# Recognition of a Bacillales protein-tyrosine phosphatase by a minibinder

The target is a protein-tyrosine phosphatase from Bacillales, and the binder is a helical protein of 77 residues. All structures and outcomes here are computed rather than measured, so real binding may differ.

Target sequence: MKHVLFVCTGNTCRSPLAEALLLHKNEEEIEVRSAGVYAADGVPPSVETLEVLKEKNISYQETSNLLTKEMIDWADIVLTMTVSHKQAAAAMYPYAADRIYTLHEFALDDKGRDIMDPIGADTDVYRQTAAEIERLMDHAIPKIKSL

Starting binder sequence: SEEKAKELEKLGKEIANDFFKDDPDQKDEFLEGLARQRGKLKNLAQIMEQLFLQTGDYKGEPKYQEYKKIFEEIVSQ

Structure prediction before any mutation:
Amino acid sequence: MKHVLFVCTGNTCRSPLAEALLLHKNEEEIEVRSAGVYAADGVPPSVETLEVLKEKNISYQETSNLLTKEMIDWADIVLTMTVSHKQAAAAMYPYAADRIYTLHEFALDDKGRDIMDPIGADTDVYRQTAAEIERLMDHAIPKIKSL
Amino acid sequence: SEEKAKELEKLGKEIANDFFKDDPDQKDEFLEGLARQRGKLKNLAQIMEQLFLQTGDYKGEPKYQEYKKIFEEIVSQ
């Protein structure tokens, strides 16, 4: 069983989308959670994130979670949406820094590449974000299983 | 209170402008986090506590100690 933790800022846009998409792939050996480096607990995902998931027939009923030491310790791998998230998480939990990567970096060895925040954009941008995350997951899943 | 929530958001913006001055993407994401919780004192305090965890490398510096003192005064009233 491999534990994957997705991280963004508030856990309402990008990381819930990543969590839901990976859970939907139904990988038996993978458990998934998400959190935010600057989050409040219990905030629902953005309307656009929920719209994209609904279009894909994915049920998602979680609310936001603040990133905690317990979550970092639970994770075999921490996958952040941006380099800034990686830097923040590593500064908060330096003992875990060697398990914290951006999704681009982990999937494609593409250091410095971010999954851009779709906030303020229409749902088409969120669909593009979801497509990008899915493509990266196709590369990341075999690597997660071999940890 | 609503006034305390405004004070806390203002403090968070001031700290972010200083701490993230060379990282505008991280600054913008933090400020978005604050904006989504506008008026919600408990939620804003939760976000601010994470910022202080990250700025821990700056403990002992007078400006960050002063920011933390102001934070504690706002949330303790």

The starting design lays its second and third helices across a surface made of target loops and a helix. Residues below belong to the binder unless marked as the target's. On helix 2, Q26 rests against target S84, while E29 hydrogen-bonds to target T9 and H85 and forms a salt bridge with target R14. F30 meets target Y38, and R36 hydrogen-bonds to target T12.

On helix 3, Q46 hydrogen-bonds to target D41, and I47 lies against target Y38 and A39. Q50 fits among target Y38, L66 and M92 and bonds to the backbone of target L67. Q54 hydrogen-bonds to target Y38 and touches target M92.

Each variant is made from the best design so far and compared with it. Its edits are carried forward only if it improves on that design.

1. After Q50→N, the binder is predicted to bind more loosely. Asparagine keeps the amide but is one carbon shorter, and it only grazes target L66, giving up target Y38, M92 and the bond to the L67 backbone. R36 also loses its bond to target T12. In this setting the shorter side chain seems to fall short of its partners.

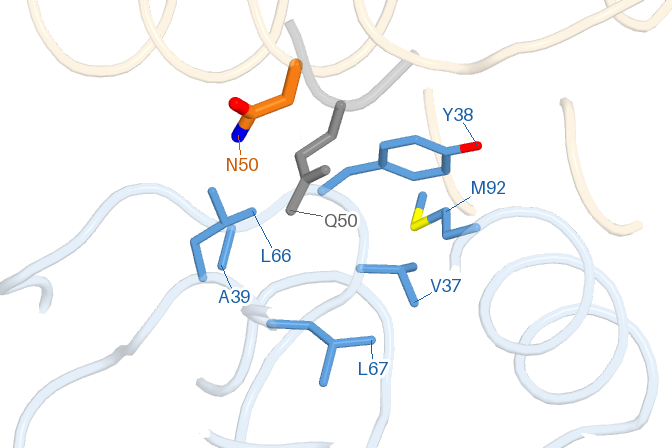
Q50→N near target Y38, L66, L67 and M92, with the old side chain gray, the new one orange and target residues blue. Dashes in these pictures mark polar contacts in a single prediction; a bond that most other predictions lack is treated as absent in the text.

2. With F20→Q + E29→D + Q50→E, the predicted hold on the target loosens greatly. The model finds no reliable placement for the binder. Loop residue F20 only brushes target Y38, but the other edits shorten a well-connected acid and put a charge beside nonpolar target L66 and M92. Their effects cannot be separated.

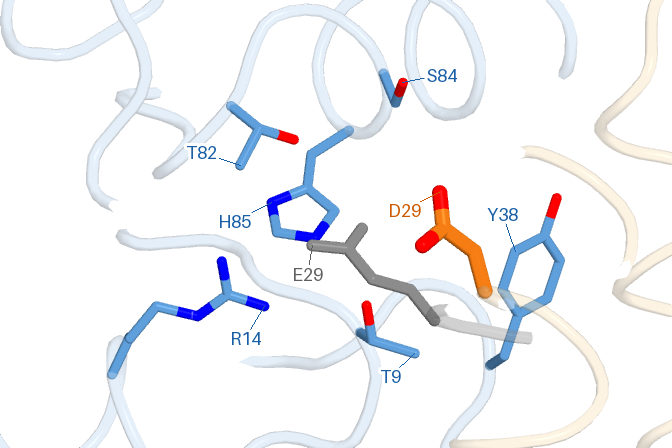
E29→D near target T9, R14 and H85, with the variant laid onto the earlier pose.

3. In the model, D23→L appears to improve binding. The loop aspartate skims target S84 and Q87, and the leucine makes no lasting contact. Q26 gains a hydrogen bond to target Q87, but the E29 salt bridge, the R36 bond to target T12 and the Q46 bond to the target D41 backbone disappear. The contacts do not explain the gain. This variant becomes the best design so far.

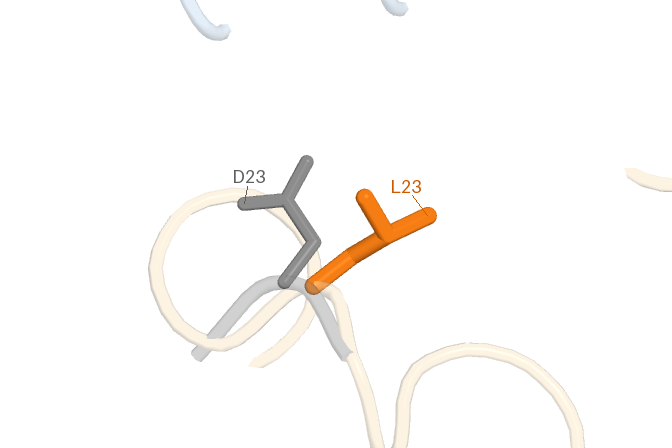
D23→L, with the old binder laid onto the new pose and no target residue close enough to draw.

4. The expected effect of E29→D + Q46→E + L53→D is much weaker binding. The binder no longer docks convincingly. Beforehand, E29 bonds to target T9 and H85, Q46 touches target L66, and L53 covers target M92 from helix 3. New acids against those nonpolar side chains may be costly, though no edit can be singled out.

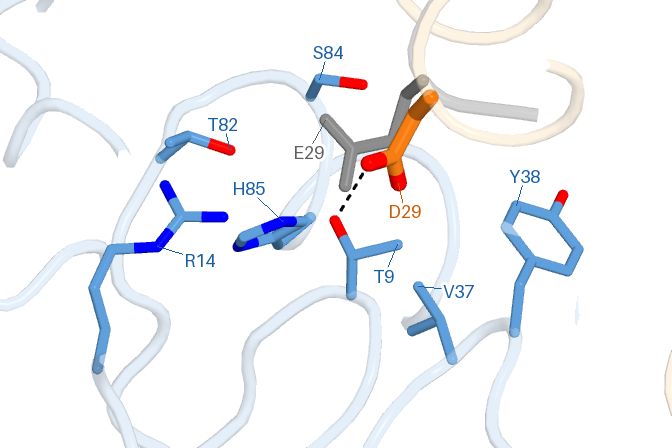
E29→D near target T9, R14, S84 and H85.

5. As for G33→R + R36→H + Q46→R, the binder is predicted to end up binding far worse. Its position becomes uncertain. G33 lies just within reach of target T9 and Y38, where arginine may lack room. The other edits replace R36, now paired with target D117 and touching I119, and Q46 beside target L66, so crowding is only one possible cause.

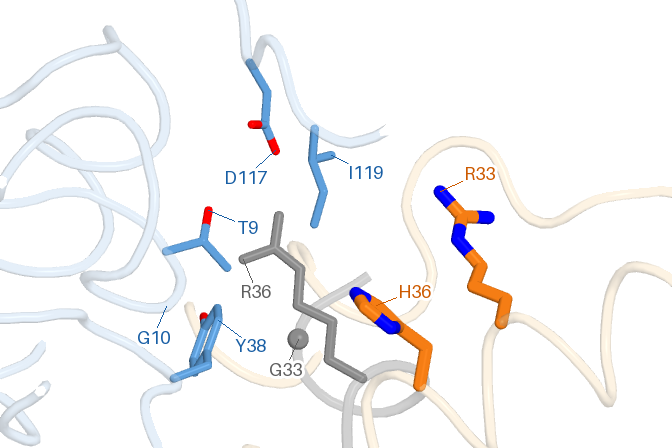
R36→H and G33→R near target T9, Y38, D117 and I119, with the variant laid onto the earlier pose.

6. After F30→L + E32→P + R36→E, the binder is expected to bind far more loosely. No dependable complex emerges. F30 loses the ring that meets target Y38, and an acid replaces the arginine paired with target D117. Proline removes a like charge near that same aspartate but tends to break helices. Repulsion and a distorted helix 2 are both plausible causes.

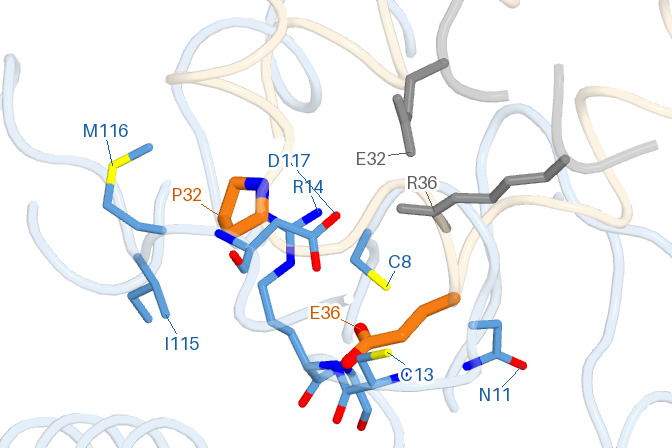
R36→E and E32→P near target R14 and D117, with the variant laid onto the earlier pose.

7. With D25→Y + Q46→E + Q50→E, the computed hold loosens sharply. The model cannot settle on an arrangement. D25 is marginal to target S84 and Q46 touches target L66, whereas Q50 now bonds to the backbone of target V37 and L67. Glutamate cannot donate hydrogen bonds as an amide does, which may matter here, although it is not tested alone.

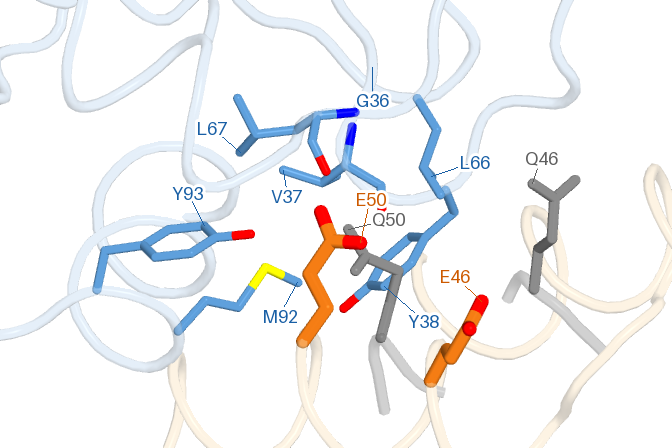
Q50→E and Q46→E near target V37, Y38, L66 and L67, with the variant laid onto the earlier pose.

8. Q54→L appears to impair predicted binding. Leucine still touches target A88 and M92, but loses the glutamine's contact with target A91 and its hydrogen bond to target Y38. A bulky, branched side chain with no polar group may suit this spot poorly.

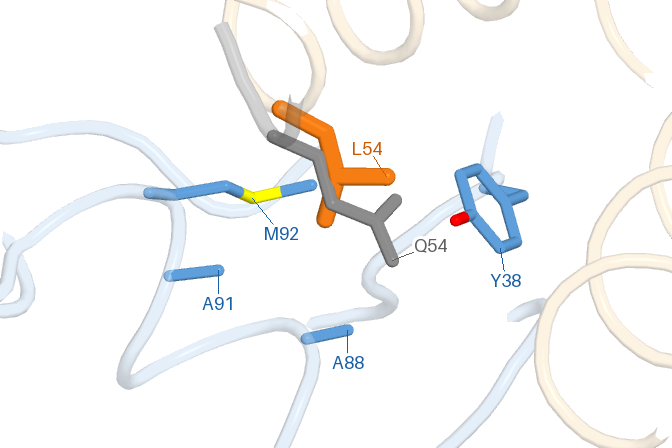
Q54→L near target Y38, A88, A91 and M92.

9. The predicted effect of E29→R is that binding gets much weaker. The glutamate bonds to target T9 and H85 and touches target S84; with arginine, the binder has no well-defined position. A long cation probably suits neither the space nor the charge near target R14.

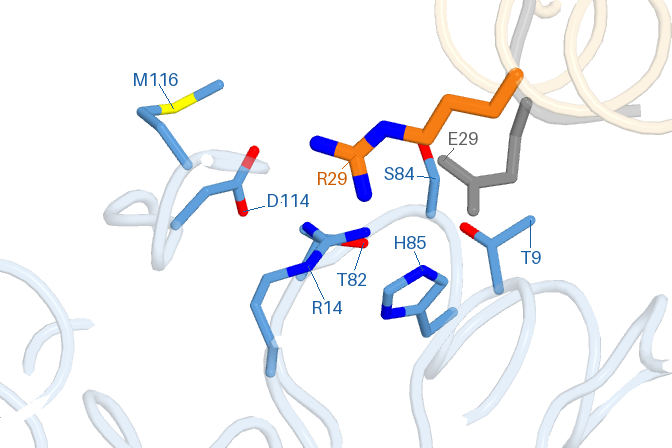
E29→R near target T9, R14, S84 and H85, with the variant laid onto the earlier pose.

10. As for E29→P + Q50→R + L53→I, the modelled binder ends up binding far worse. It cannot be placed with confidence. Proline removes the acid serving target T9 and H85 and may bend helix 2. Arginine may overfill the amide's site by target V37 and L67, and isoleucine reshapes the contact with target M92. Any of these could contribute.

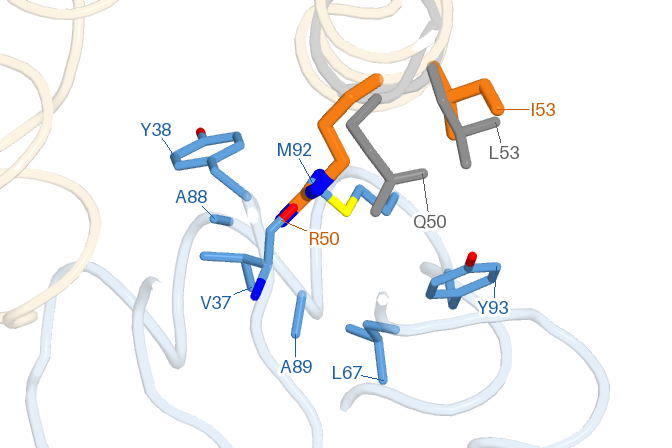
Q50→R and L53→I near target Y38, L67 and M92, with the variant laid onto the earlier pose.

11. After Q50→N + Q54→A + D57→A, the binder is predicted to bind tighter. Unlike in variant 1, N50 makes all the glutamine's contacts, including the bonds to the backbone of target V37 and L67. A54 retains only target M92, so the bond to target Y38 is dispensable here. Loop position 57 has no steady partner before or after. On helix 2, the D25 backbone gains a bond to target S84, Q26 reaches target A88, and E32 reaches target T9. Smaller side chains may together let helix 3 sit closer. All three edits pass into the best design so far.

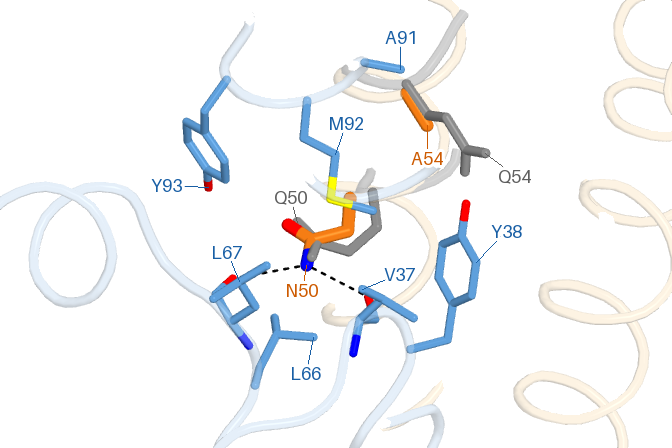
Q50→N and Q54→A near target V37, Y38, L67 and M92.

12. With F30→L, the predicted hold is essentially unchanged. Leucine meets target Y38 as phenylalanine does, while Q46 gains target L66 and I47 loses target A39. Nonpolar bulk seems sufficient without a ring, which suggests that the other edits drive the result of variant 6. F30 stays.

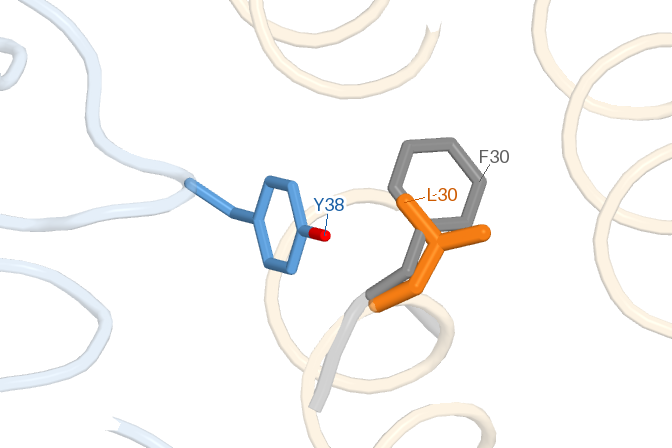
F30→L beside target Y38.

13. In the model, Q26→S appears to impair binding severely. Glutamine hydrogen-bonds to target S84 and Q87 and lies against target A88, whereas the serine variant finds no trustworthy fit. Serine is probably too short to cover this stretch of target helix.

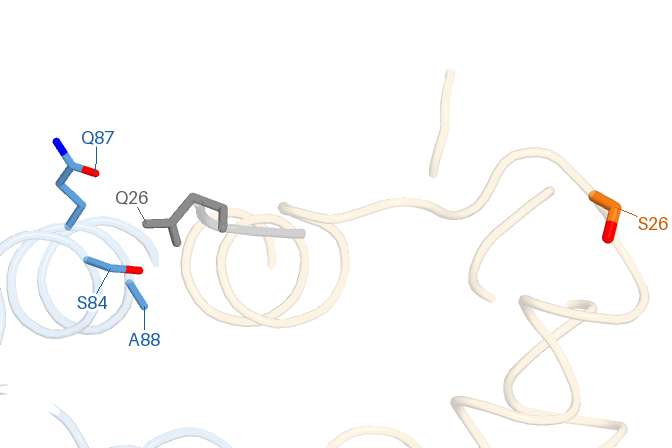
Q26→S near target S84, Q87 and A88, with the variant laid onto the earlier pose.

14. The expected effect of E29→D is that binding gets stronger. Aspartate keeps the bond to target T9 and the contact with target Y38, and trades its bond to target H85 for one to target S84. The Q26 backbone takes over from D25 in bonding to target S84, while the Q26 side chain loses contacts. A shorter acid may fit the present interface better, so variants 2 and 4 were a poor guide to this edit alone. D29 joins the best design so far.

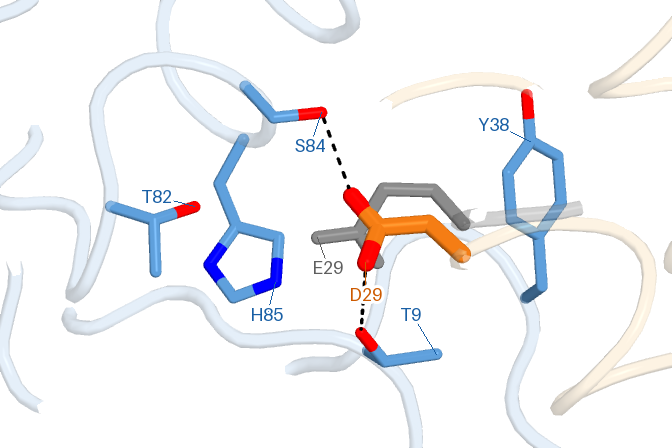
E29→D near target T9, Y38, S84 and H85.

15. As for E2→R, the binder is predicted to bind about as well as before. Neither side chain at this helix 1 position has a stable target contact, though R36 newly touches target G10. The charge reversal is probably too remote to matter, and it is not kept.

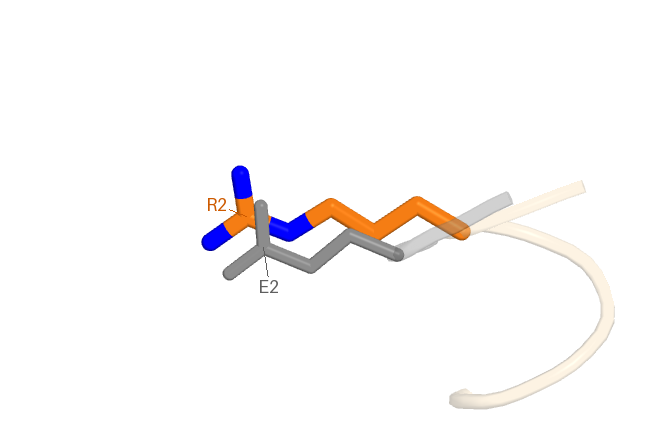
E2→R, with no target residue close enough to draw.

16. After Q26→M + Q46→K + G56→Q, the binder is expected to bind tighter. In place of a backbone bond to target S84, M26 spreads its flexible, nonpolar side chain over target S84, Q87 and A88. K46 exchanges contact with target L66 for a salt bridge to target D41. Q56 reaches from a loop to bond with the backbone of target A91 and M92, where glycine has no partner. I47 regains target A39, and D29 loses its bond to target T9. Each edit could help, and they enter the best design so far together.

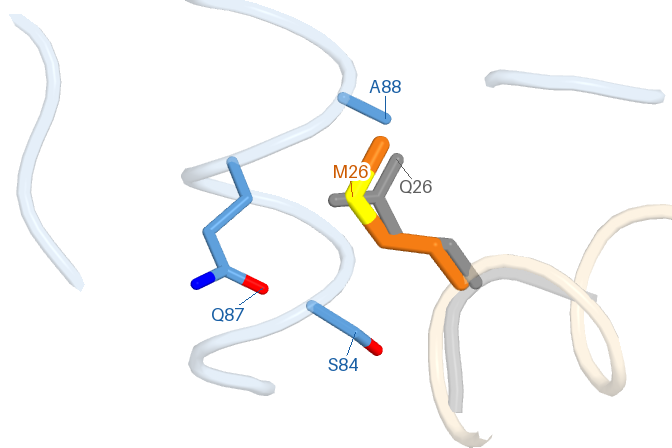
Q26→M near target S84, Q87 and A88.

17. With R36→A, the computed hold stays about the same. By now the arginine only brushes target G10, T12, D117 and I119. Alanine gives up these contacts, and E32 picks up target T9. This edge of the interface seems to contribute little, and R36 remains.

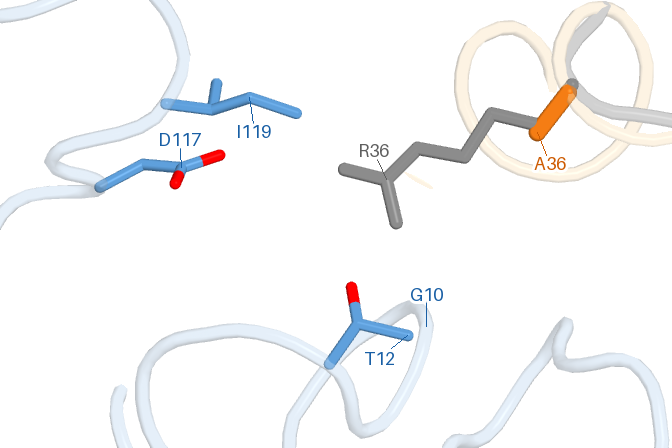
R36→A near target G10, T12, D117 and I119.

18. I47→K appears to impair predicted binding greatly. Isoleucine sits against target Y38 and A39, and with lysine the model loses any clear docking position. This nonpolar patch probably offers nothing to compensate for burying a charge.

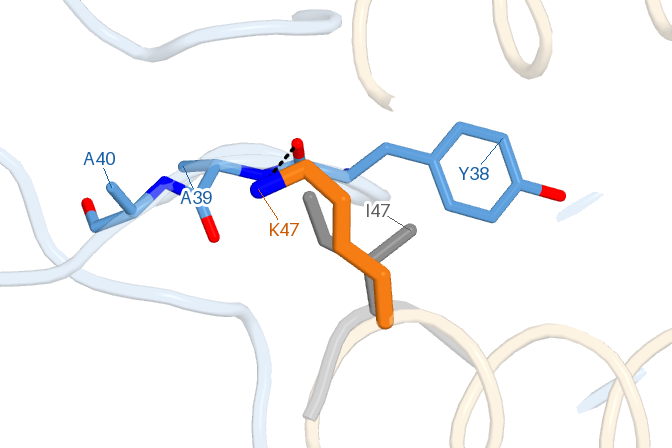
I47→K near target Y38, A39 and A40, with its neighbors in view.

19. The modelled effect of I47→F is that binding gets much weaker. Phenylalanine still touches target Y38 and A39, and K46 gains target L66, but N50 loses target Y38. The larger ring may disturb the fit around that tyrosine, although the contact changes are modest for so large a drop. I47 stays.

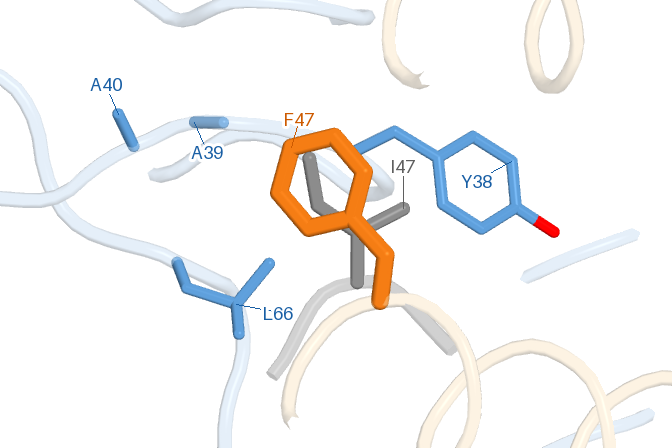
I47→F near target Y38, A39, A40 and L66.

The best design overall is variant 16, which is predicted to bind far better than the start, with a confidently modelled interface. It carries D23→L + Q26→M + E29→D + Q46→K + Q50→N + Q54→A + G56→Q + D57→A.

Final binder sequence: SEEKAKELEKLGKEIANDFFKDLPDMKDDFLEGLARQRGKLKNLAKIMENLFLATQAYKGEPKYQEYKKIFEEIVSQ

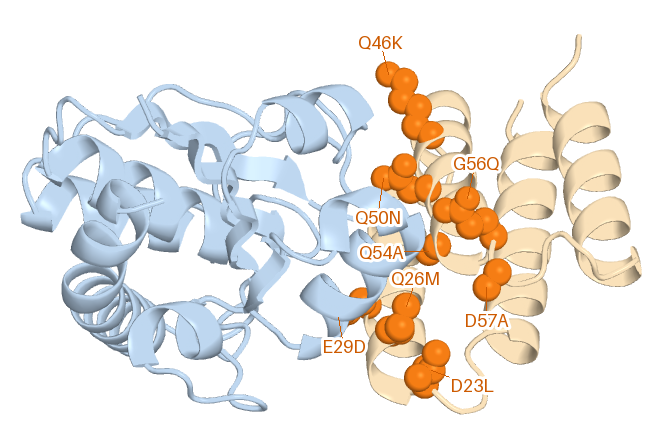
The final complex, with the target pale blue, the binder pale orange and side chains that differ from the start as orange spheres.

The predictions favor a binder that fits closely around target Y38 and M92. Position 47 prefers isoleucine to a charge or a larger ring, position 30 accepts phenylalanine or leucine, and L53 covers target M92 and Y93. Position 50 suits a neutral amide that bonds to the backbone of target V37 and L67, with asparagine favored when accompanied by alanines at 54 and 57.

Around this core, the predictions favor a long side chain at 26 along target S84, Q87 and A88, and a short acid at 29 near target S84. Lysine at 46 for target D41 and glutamine at 56 for the target A91 and M92 backbone are supported only jointly with M26. Positions 2 and 36 tolerate the single edits tried. The edits to avoid are serine at 26, arginine at 29, lysine or phenylalanine at 47 and leucine at 54. Charges at 50 or 53 and prolines in helix 2 also look unfavorable, though they appear only in combinations.